Fitting a helical minibinder to an antiterminator Q family protein

An exposed patch of hydrophobic side chains with charged residues around it poses an awkward problem: a binder has to cover the greasy part without stranding the charges away from water. That was the situation on this antiterminator Q family protein from Catenovulum, possibly represented here by just one domain. The structures were all modelled, so read every effect on binding as a prediction.

Target sequence: MSFVYTERLLDAWGSWSKTKNNLGYSSVMGAIADMAQPATRKIKRTFYITDDLGLAVDRAVTVLEQRNEQLAQTIKLYYLAGLSFESLSKQINVGREKASKMLKEAVSWLDAFLLCLGIAK

Starting binder, 82 residues: DDEDEEAETNENRDEAIAYLRAMIDIAEAMGGDSSPIIRRLRDAIDRVRRAEDDDEIYRIAESAAEDMKEFMEELKRRRAAQ

Modelled complex:
Amino acid sequence: MSFVYTERLLDAWGSWSKTKNNLGYSSVMGAIADMAQPATRKIKRTFYITDDLGLAVDRAVTVLEQRNEQLAQTIKLYYLAGLSFESLSKQINVGREKASKMLKEAVSWLDAFLLCLGIAK
Amino acid sequence: DDEDEEAETNENRDEAIAYLRAMIDIAEAMGGDSSPIIRRLRDAIDRVRRAEDDDEIYRIAESAAEDMKEFMEELKRRRAAQ
């Protein structure tokens, strides 16, 4: 299954969060503050999202955090902090293959949540 | 060629199962009377395990997603009526 829309939405959510400088964004930036030379990834041009949509993604990530804190942290590091995949795997202290599976699992979970709310198709 | 198709179908099966497990987790997180939808989602997982092609896997997952949407809508209606 392809999650291209949800992945693009998560990138847009990251840009939205940064523009708002909300608690979620500032918290994850604080969590990586002492990381030596974090590499960030190039984020393709994101689309505009409304505050309602941004808050819906916030809600989804909060519920994910209640169910699986590690998957939620993976999403935050990759999409809010914008870490490169290599920096992500180092920060969560797992190998690249496991980091890839965790990110895919987290995106799949968020896609299912957004689908249940009528946002993802 | 046949091995590539089987590998893709097995990958699609695993992804569908993971997606259905995510829905079970969401149903548990949302609360309410989630036992019937969770049983349906578990049955869908069992059917996906037995499915032999992508079309069957997709149909099962799509049907389960519709059931899950109905559960969420009913939960919303019940909470609005309280």
């Amino acid at each position: 299954m392809s999650f291209v829309y949800t992945e693009r939405l998560l990138d847009a959510w990251g840009s939205w969060s940064k523009t708002k400088n909300n608690l979620g964004y500032s918290s994850v930036m604080g969590a990586i503050a002492d990381m030596a030379q974090p590499a960030t990834r190039k984020i393709k041009r994101t689309f505009y999202i409304t505050d309602d949509l941004g808050l819906a993604v916030d809600r989804a990530v909060t519920v994910l955090e209640q169910r699986n804190e590690q998957l939620a942290q993976t999403i935050k590091l990759y999409y809010l902090a914008g870490l490169s995949f290599e920096s992500l795997s180092k920060q969560i202290n797992v190998g690249r293959e496991k980091a890839s599976k965790m990110l895919k699992e987290a995106v799949s979970w968020l896609d299912a949540f957004l689908l249940c709310l009528g946002i993802a198709k | 060629d046949d091995e590539d198709e089987e590998a893709e179908t097995n990958e699609n099966r695993d992804e569908a199962i993971a997606y259905l497990r995510a829905m079970i987790d969401i149903a548990e997180a949302m609360g309410g009377d989630s036992s019937p939808i969770i049983r349906r989602l578990r049955d869908a997982i069992d059917r996906v395990r037995r499915a032999e092609d992508d079309d069957e896997i997709y149909r099962i997952a799509e049907s389960a997603a519709e059931d899950m949407k109905e559960f969420m809508e009913e939960l919303k209606r019940r909470r609005a009526a309280q």

The target offered W109, A112, F113, L115 and C116 on a helical surface, with M1 and F3 in a loop and R67, K104, E105 and D111 supplying charges. The binder lay against it with its first helix and part of its third. Each trial changed the best design so far, which I call the parent.

Trial 1 made D25S+I26F, and the modelled interaction got much weaker. In the parent, binder D25 formed a salt bridge with target R67 and a hydrogen bond to W109, while I26 sat against target W109, A112 and F113. The variant had no reliable bound structure. Serine removes the charge and phenylalanine adds a bulky ring, so either could have been responsible.

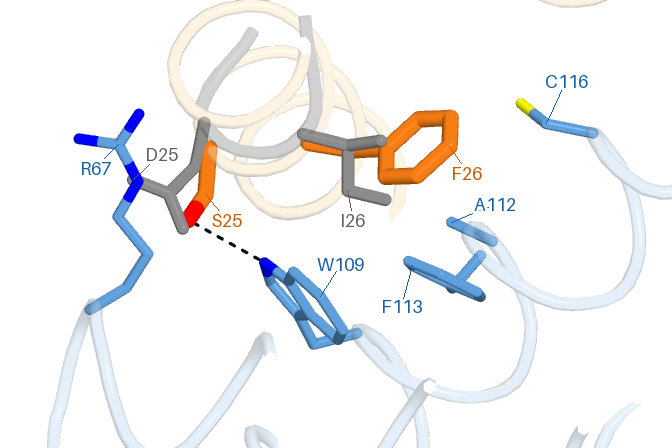
D25S+I26F near target R67, W109 and F113, with old side chains gray, new ones orange and target residues blue. In every panel, a dashed line is a polar contact in that particular model; a bond that most other predictions lack is treated as absent in the text.

Trial 2, Y19V+I26F, was predicted to be very harmful. Binder Y19 had spread over target M1, F3, D111, A112 and L115 and hydrogen bonded to D111. Valine has neither that reach nor a hydroxyl, but I26F was present again, and with no dependable pose the two effects could not be separated.

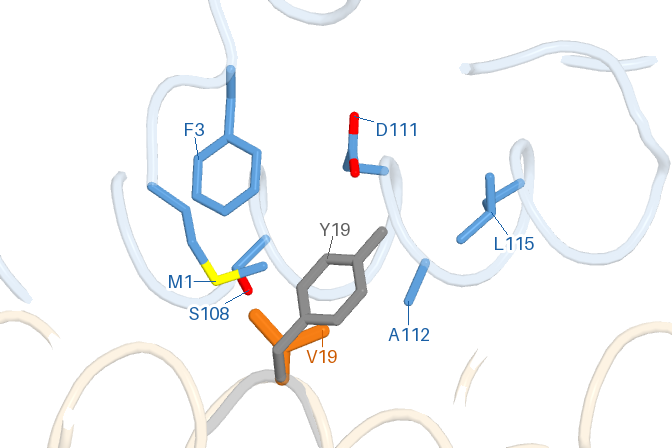
Y19V laid onto the earlier design's pose, beside target F3, D111, A112 and L115.

With M23F in trial 3, the modelled interaction got stronger. The methionine in the binder's first helix had only grazed target A112 and L115, whereas phenylalanine rested firmly on both and reached C116. The broad, rigid ring probably filled hydrophobic space that the flexible chain had left open. This variant became the parent.

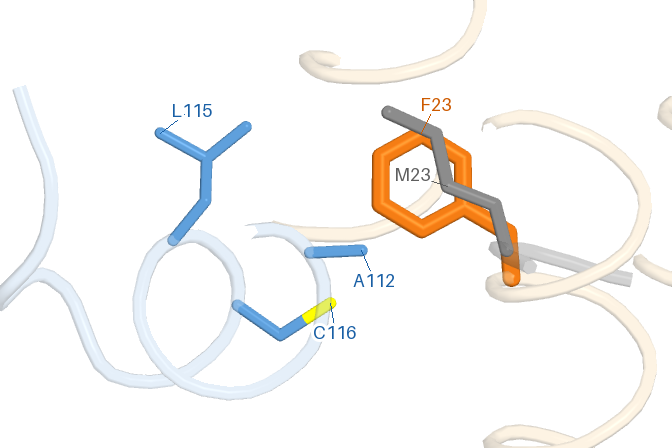
M23F with target A112, L115 and C116.

In trial 4, I26L came out as strongly harmful in the prediction. Leucine kept target F113 and picked up C116 but left W109 and A112. Binder Y19 also lost its hydrogen bond to target D111 and its contact with L115. Leucine and isoleucine have the same size and similar hydrophobicity, which suggests that exact shape mattered here.

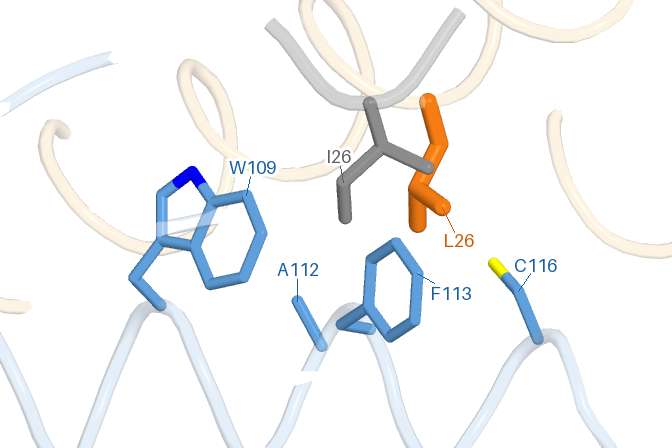
I26L among target W109, A112, F113 and C116.

Trial 5 combined T9V+S63Q and was predicted to be harmless, though no improvement. These positions, in the binder's first and third helices, had no lasting contact with the target before or after, so the change in polarity and size had little to act on. The parent was kept.

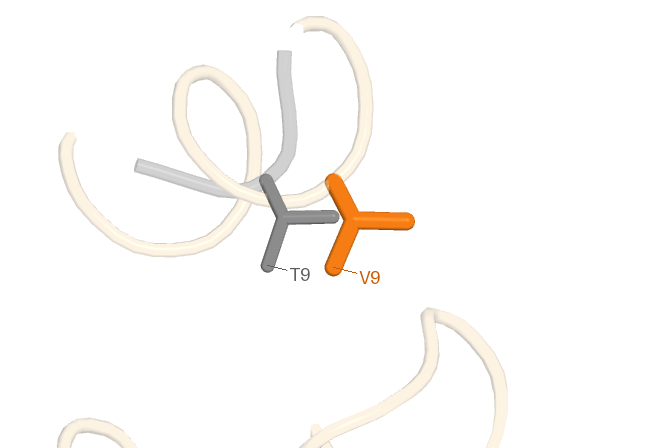
T9V, with no target residue near enough to draw.

M30I, in trial 6, left the modelled interaction about the same. Binder M30 had lain against target F113, while the shorter isoleucine made no steady contact, and binder Y19 slipped off target L115. Both contacts appeared dispensable, but with nothing gained, the methionine stayed.

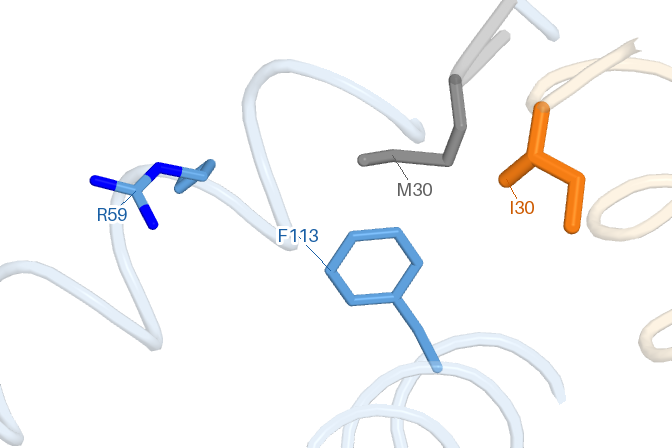
M30I near target R59 and F113.

Trial 7 tested Y19W, and predicted binding fell sharply. Tryptophan still covered target F3, A112 and L115, touched M1 and hydrogen bonded to D111. It gave up the tyrosine's packing against D111 and a hydrogen bond to the A112 backbone. Those modest differences do not explain so large a drop, although the bigger ring may have fitted less comfortably.

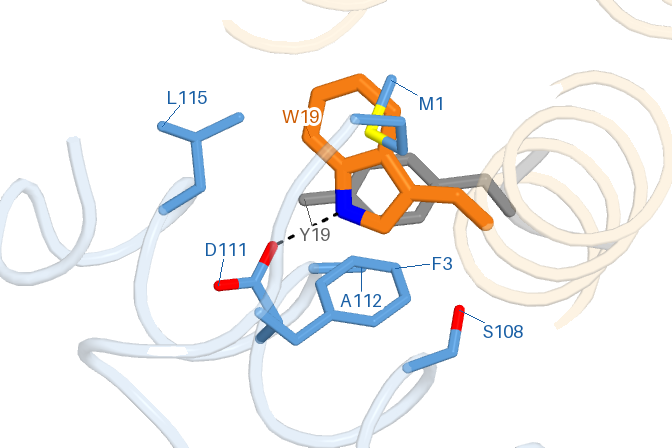
Y19W beside target M1, F3, D111, A112 and L115.

For A65V+K69I in trial 8, both in the binder's third helix, the prediction was essentially unchanged. Position 65 only brushed target L115 as either alanine or valine. K69 had leaned on L115 and isoleucine did not, while binder I26 gained a contact with target C116. Extra hydrophobicity at this edge brought no net benefit, and the pair was dropped.

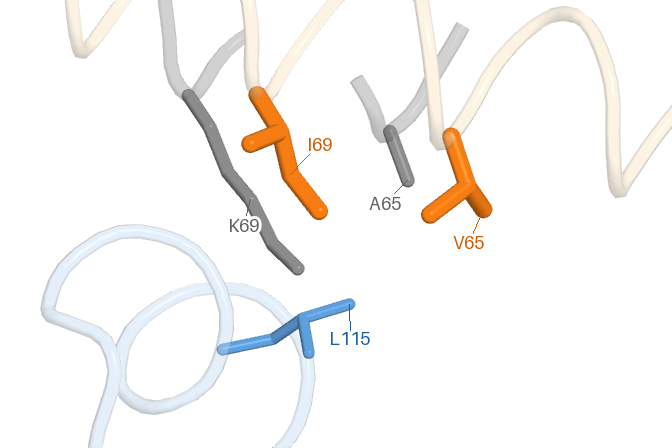
A65V+K69I next to target L115.

Trial 9 introduced Y19A+A29P, which weakened the modelled interaction severely. Alanine at 19 just skimmed target S108 and A112, giving up the ring's packing and hydrogen bonds. Proline lost A29's contact with target R67 and, lacking a backbone NH, may have distorted the helix. Elsewhere, binder I26 left target W109 and A112, M72 left C116, and binder D14 came close to the like-charged target E105. The disturbance was widespread, and either replacement could have driven it.

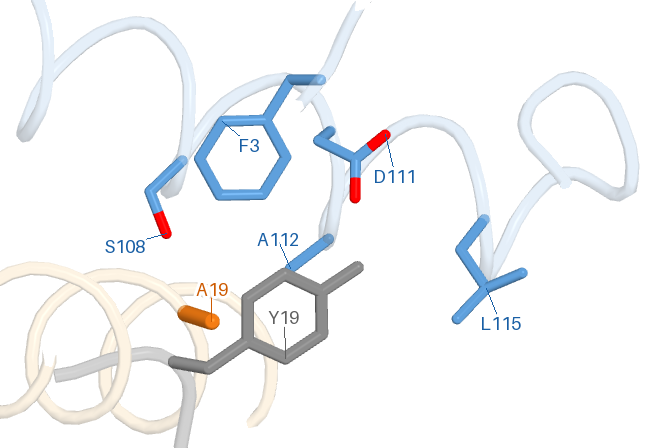
Y19A with target F3, S108, D111, A112 and L115.

I26E in trial 10 was predicted to do great harm. A carboxylate took the place of the isoleucine that had nestled against target W109, A112 and F113, and no trustworthy bound arrangement emerged. Burying a charge on that nonpolar surface would be costly, in addition to losing the isoleucine's fit.

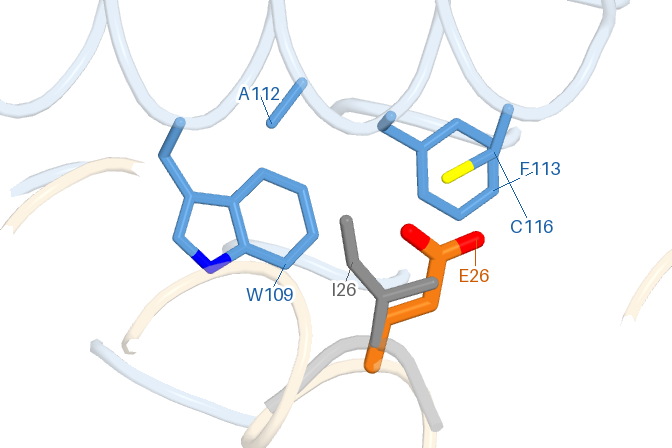
I26E laid onto the earlier design's pose, near target W109, A112 and F113.

Trial 11 paired D4E+E15M, with no appreciable effect on predicted binding. Binder position 4 stayed clear of the target. At 15, glutamate's hydrogen bond to the target M1 backbone gave way to methionine packing against F3 and K104. Binder N12 took up bonding to that backbone, A61 touched target M1, and Y19 left target L115. The exchanges seemed to balance, and neither replacement was retained.

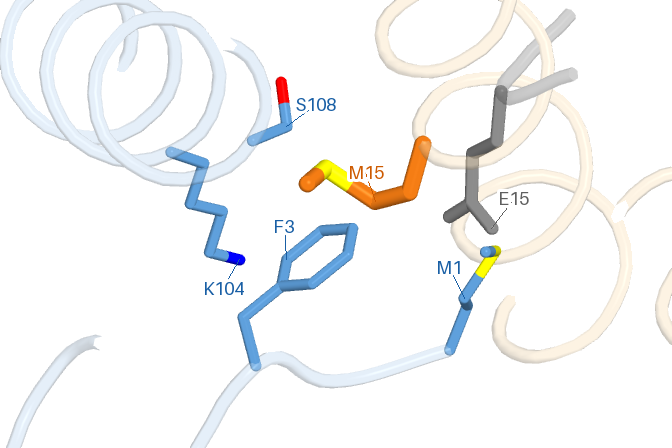
E15M near target M1, F3, K104 and S108.

Trial 12 tried Y19D+D25Y, and the modelled interaction became far weaker. No credible pose was found, so any reason is an inference from the parent. Aspartate at binder position 19 would lose the ring's coverage and put a negative charge near target D111, while tyrosine at 25 could not preserve the salt bridge to target R67.

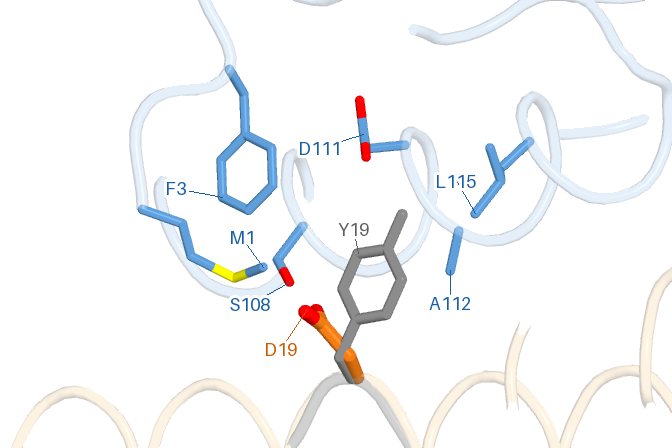
Y19D laid onto the earlier design's pose, beside target F3, D111 and A112.

In trial 13, E15R+I26V was predicted to be highly harmful. Arginine hardly reached target M1, lost the glutamate's backbone hydrogen bond and brought positive charge to the neighborhood of target K104. Valine, one carbon shorter than isoleucine, held on to target W109 and F113 but not A112, and binder Y19 lost target L115. Either the charge reversal or the looser packing could account for the result.

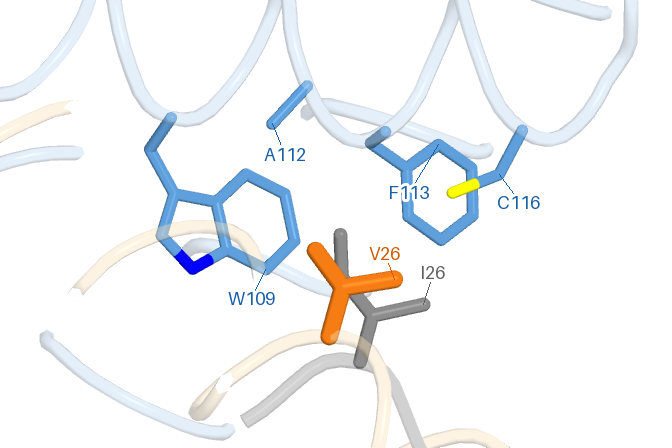
I26V with target W109, A112, F113 and C116.

E28D+K69R, in trial 14, was harmless in the model but no help. Both replacements preserved charge. Aspartate at binder position 28 kept the salt bridge with target R67 and also packed against it, while arginine at 69 traded lysine's hold on target L115 for light touches on L115 and C116. The parent stayed as it was.

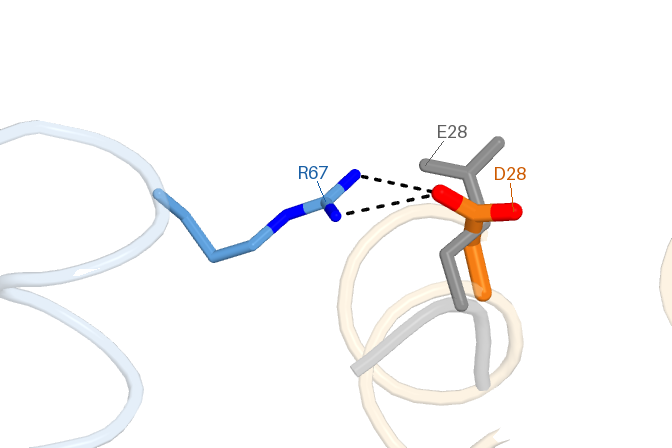
E28D beside target R67.

Trial 15 made D14S+A18S in the binder's first helix, and the pair was predicted to be helpful. Neither position had a steady target contact before or after, so the contacts do not explain the gain. Relief of repulsion is one possibility, since binder D14 had approached target E105 in trial 9, but neither serine was tested alone. Both were carried into the new parent.

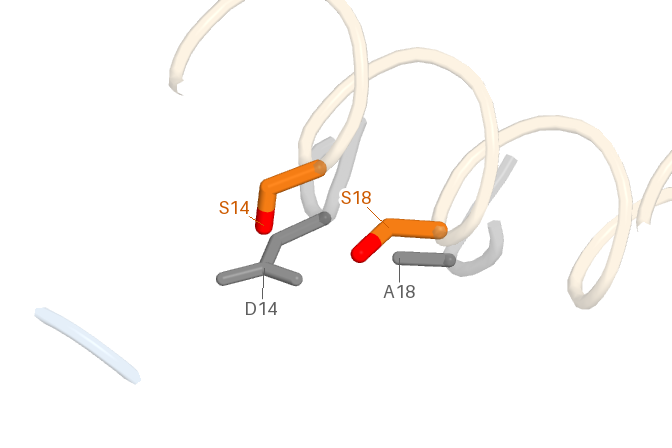
D14S+A18S, with no target residue close enough to be shown.

With E15M+I26V in trial 16, the modelled interaction weakened greatly. In this parent, binder E15 contacted target M1 and formed a salt bridge with K104, whereas methionine touched only F3. Valine shifted from target W109 and A112 toward C116, keeping F113. Binder Y19 lost target L115 and its bond to the A112 backbone, and binder A29 left target R67. Because E15M had been tolerated in trial 11 and I26V also featured in trial 13, valine was the likelier cause.

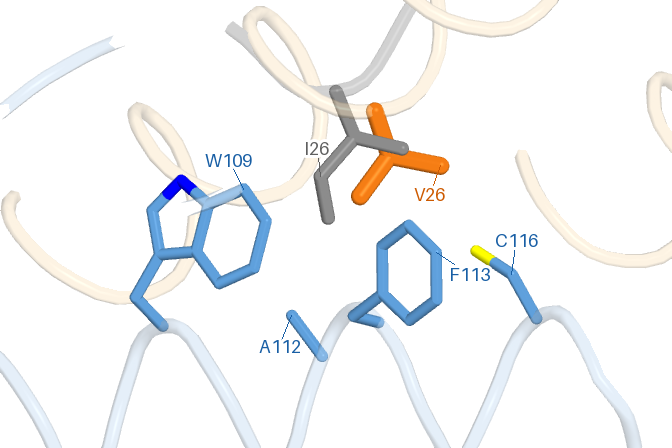
I26V among target W109, A112, F113 and C116.

Trial 17 combined E15M+A22G, and predicted binding got stronger. Methionine lay across target M1, F3 and K104. The glutamate's polar roles passed to binder neighbors, with E11 forming a salt bridge to target K104 and N12 bonding to the M1 backbone. Glycine only brushed target W109 and A112, where alanine had packed on W109, and binder Y19 lost its hydrogen bonds to target D111 and A112 and its contact with L115. Removing a methyl group may have let the helix settle differently, but A22G was never tested alone. Both replacements were kept.

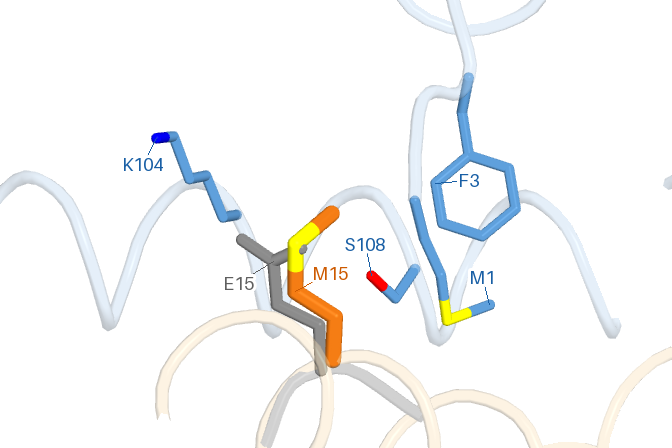
E15M near target M1, F3 and K104, with the earlier binder laid onto the variant's pose.

That variant was the best overall. It carried D14S+E15M+A18S+A22G+M23F and was predicted to bind far better than the starting design, with a confidently modelled interface.

Final binder: DDEDEEAETNENRSMAISYLRGFIDIAEAMGGDSSPIIRRLRDAIDRVRRAEDDDEIYRIAESAAEDMKEFMEELKRRRAAQ

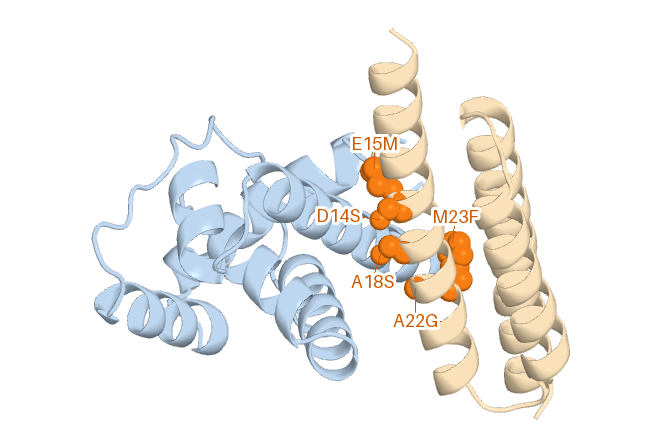
The whole final complex, with the target pale blue, the binder pale orange and side chains that differ from the start as orange spheres.

The predictions favored a hydrophobic center made of binder Y19, F23 and I26. Phenylalanine at 23, covering target A112, L115 and C116, was the one gain traceable to a single replacement. Tyrosine at 19 spanned target M1, F3, S108, D111 and A112, and its fit probably mattered more than its hydrogen bonds, which the best design lacked. Position 26 favored isoleucine against target F113. It ended up touching only F113 and C116, much as leucine had, so contacts alone did not explain that preference.

Around this center, the models favored acidic side chains at binder 25 and 28 facing target R67, and at 11 facing K104. Small neutral serines suited 14 and 18, and in the final model they hydrogen bonded to target E105, through its backbone in the case of S18. Methionine at 15 over target M1 and F3 helped in company with glycine at 22. From the third helix, binder M68 and M72 covered target C116, while positions 30, 65 and 69 were forgiving.

The predictions argued most strongly against replacing binder Y19 or I26, even with close relatives, and against putting a charge into the hydrophobic center. Removing the acid at 25, or placing proline at 29 or arginine at 15, also looked risky, although each was tried only alongside a change at 19 or 26.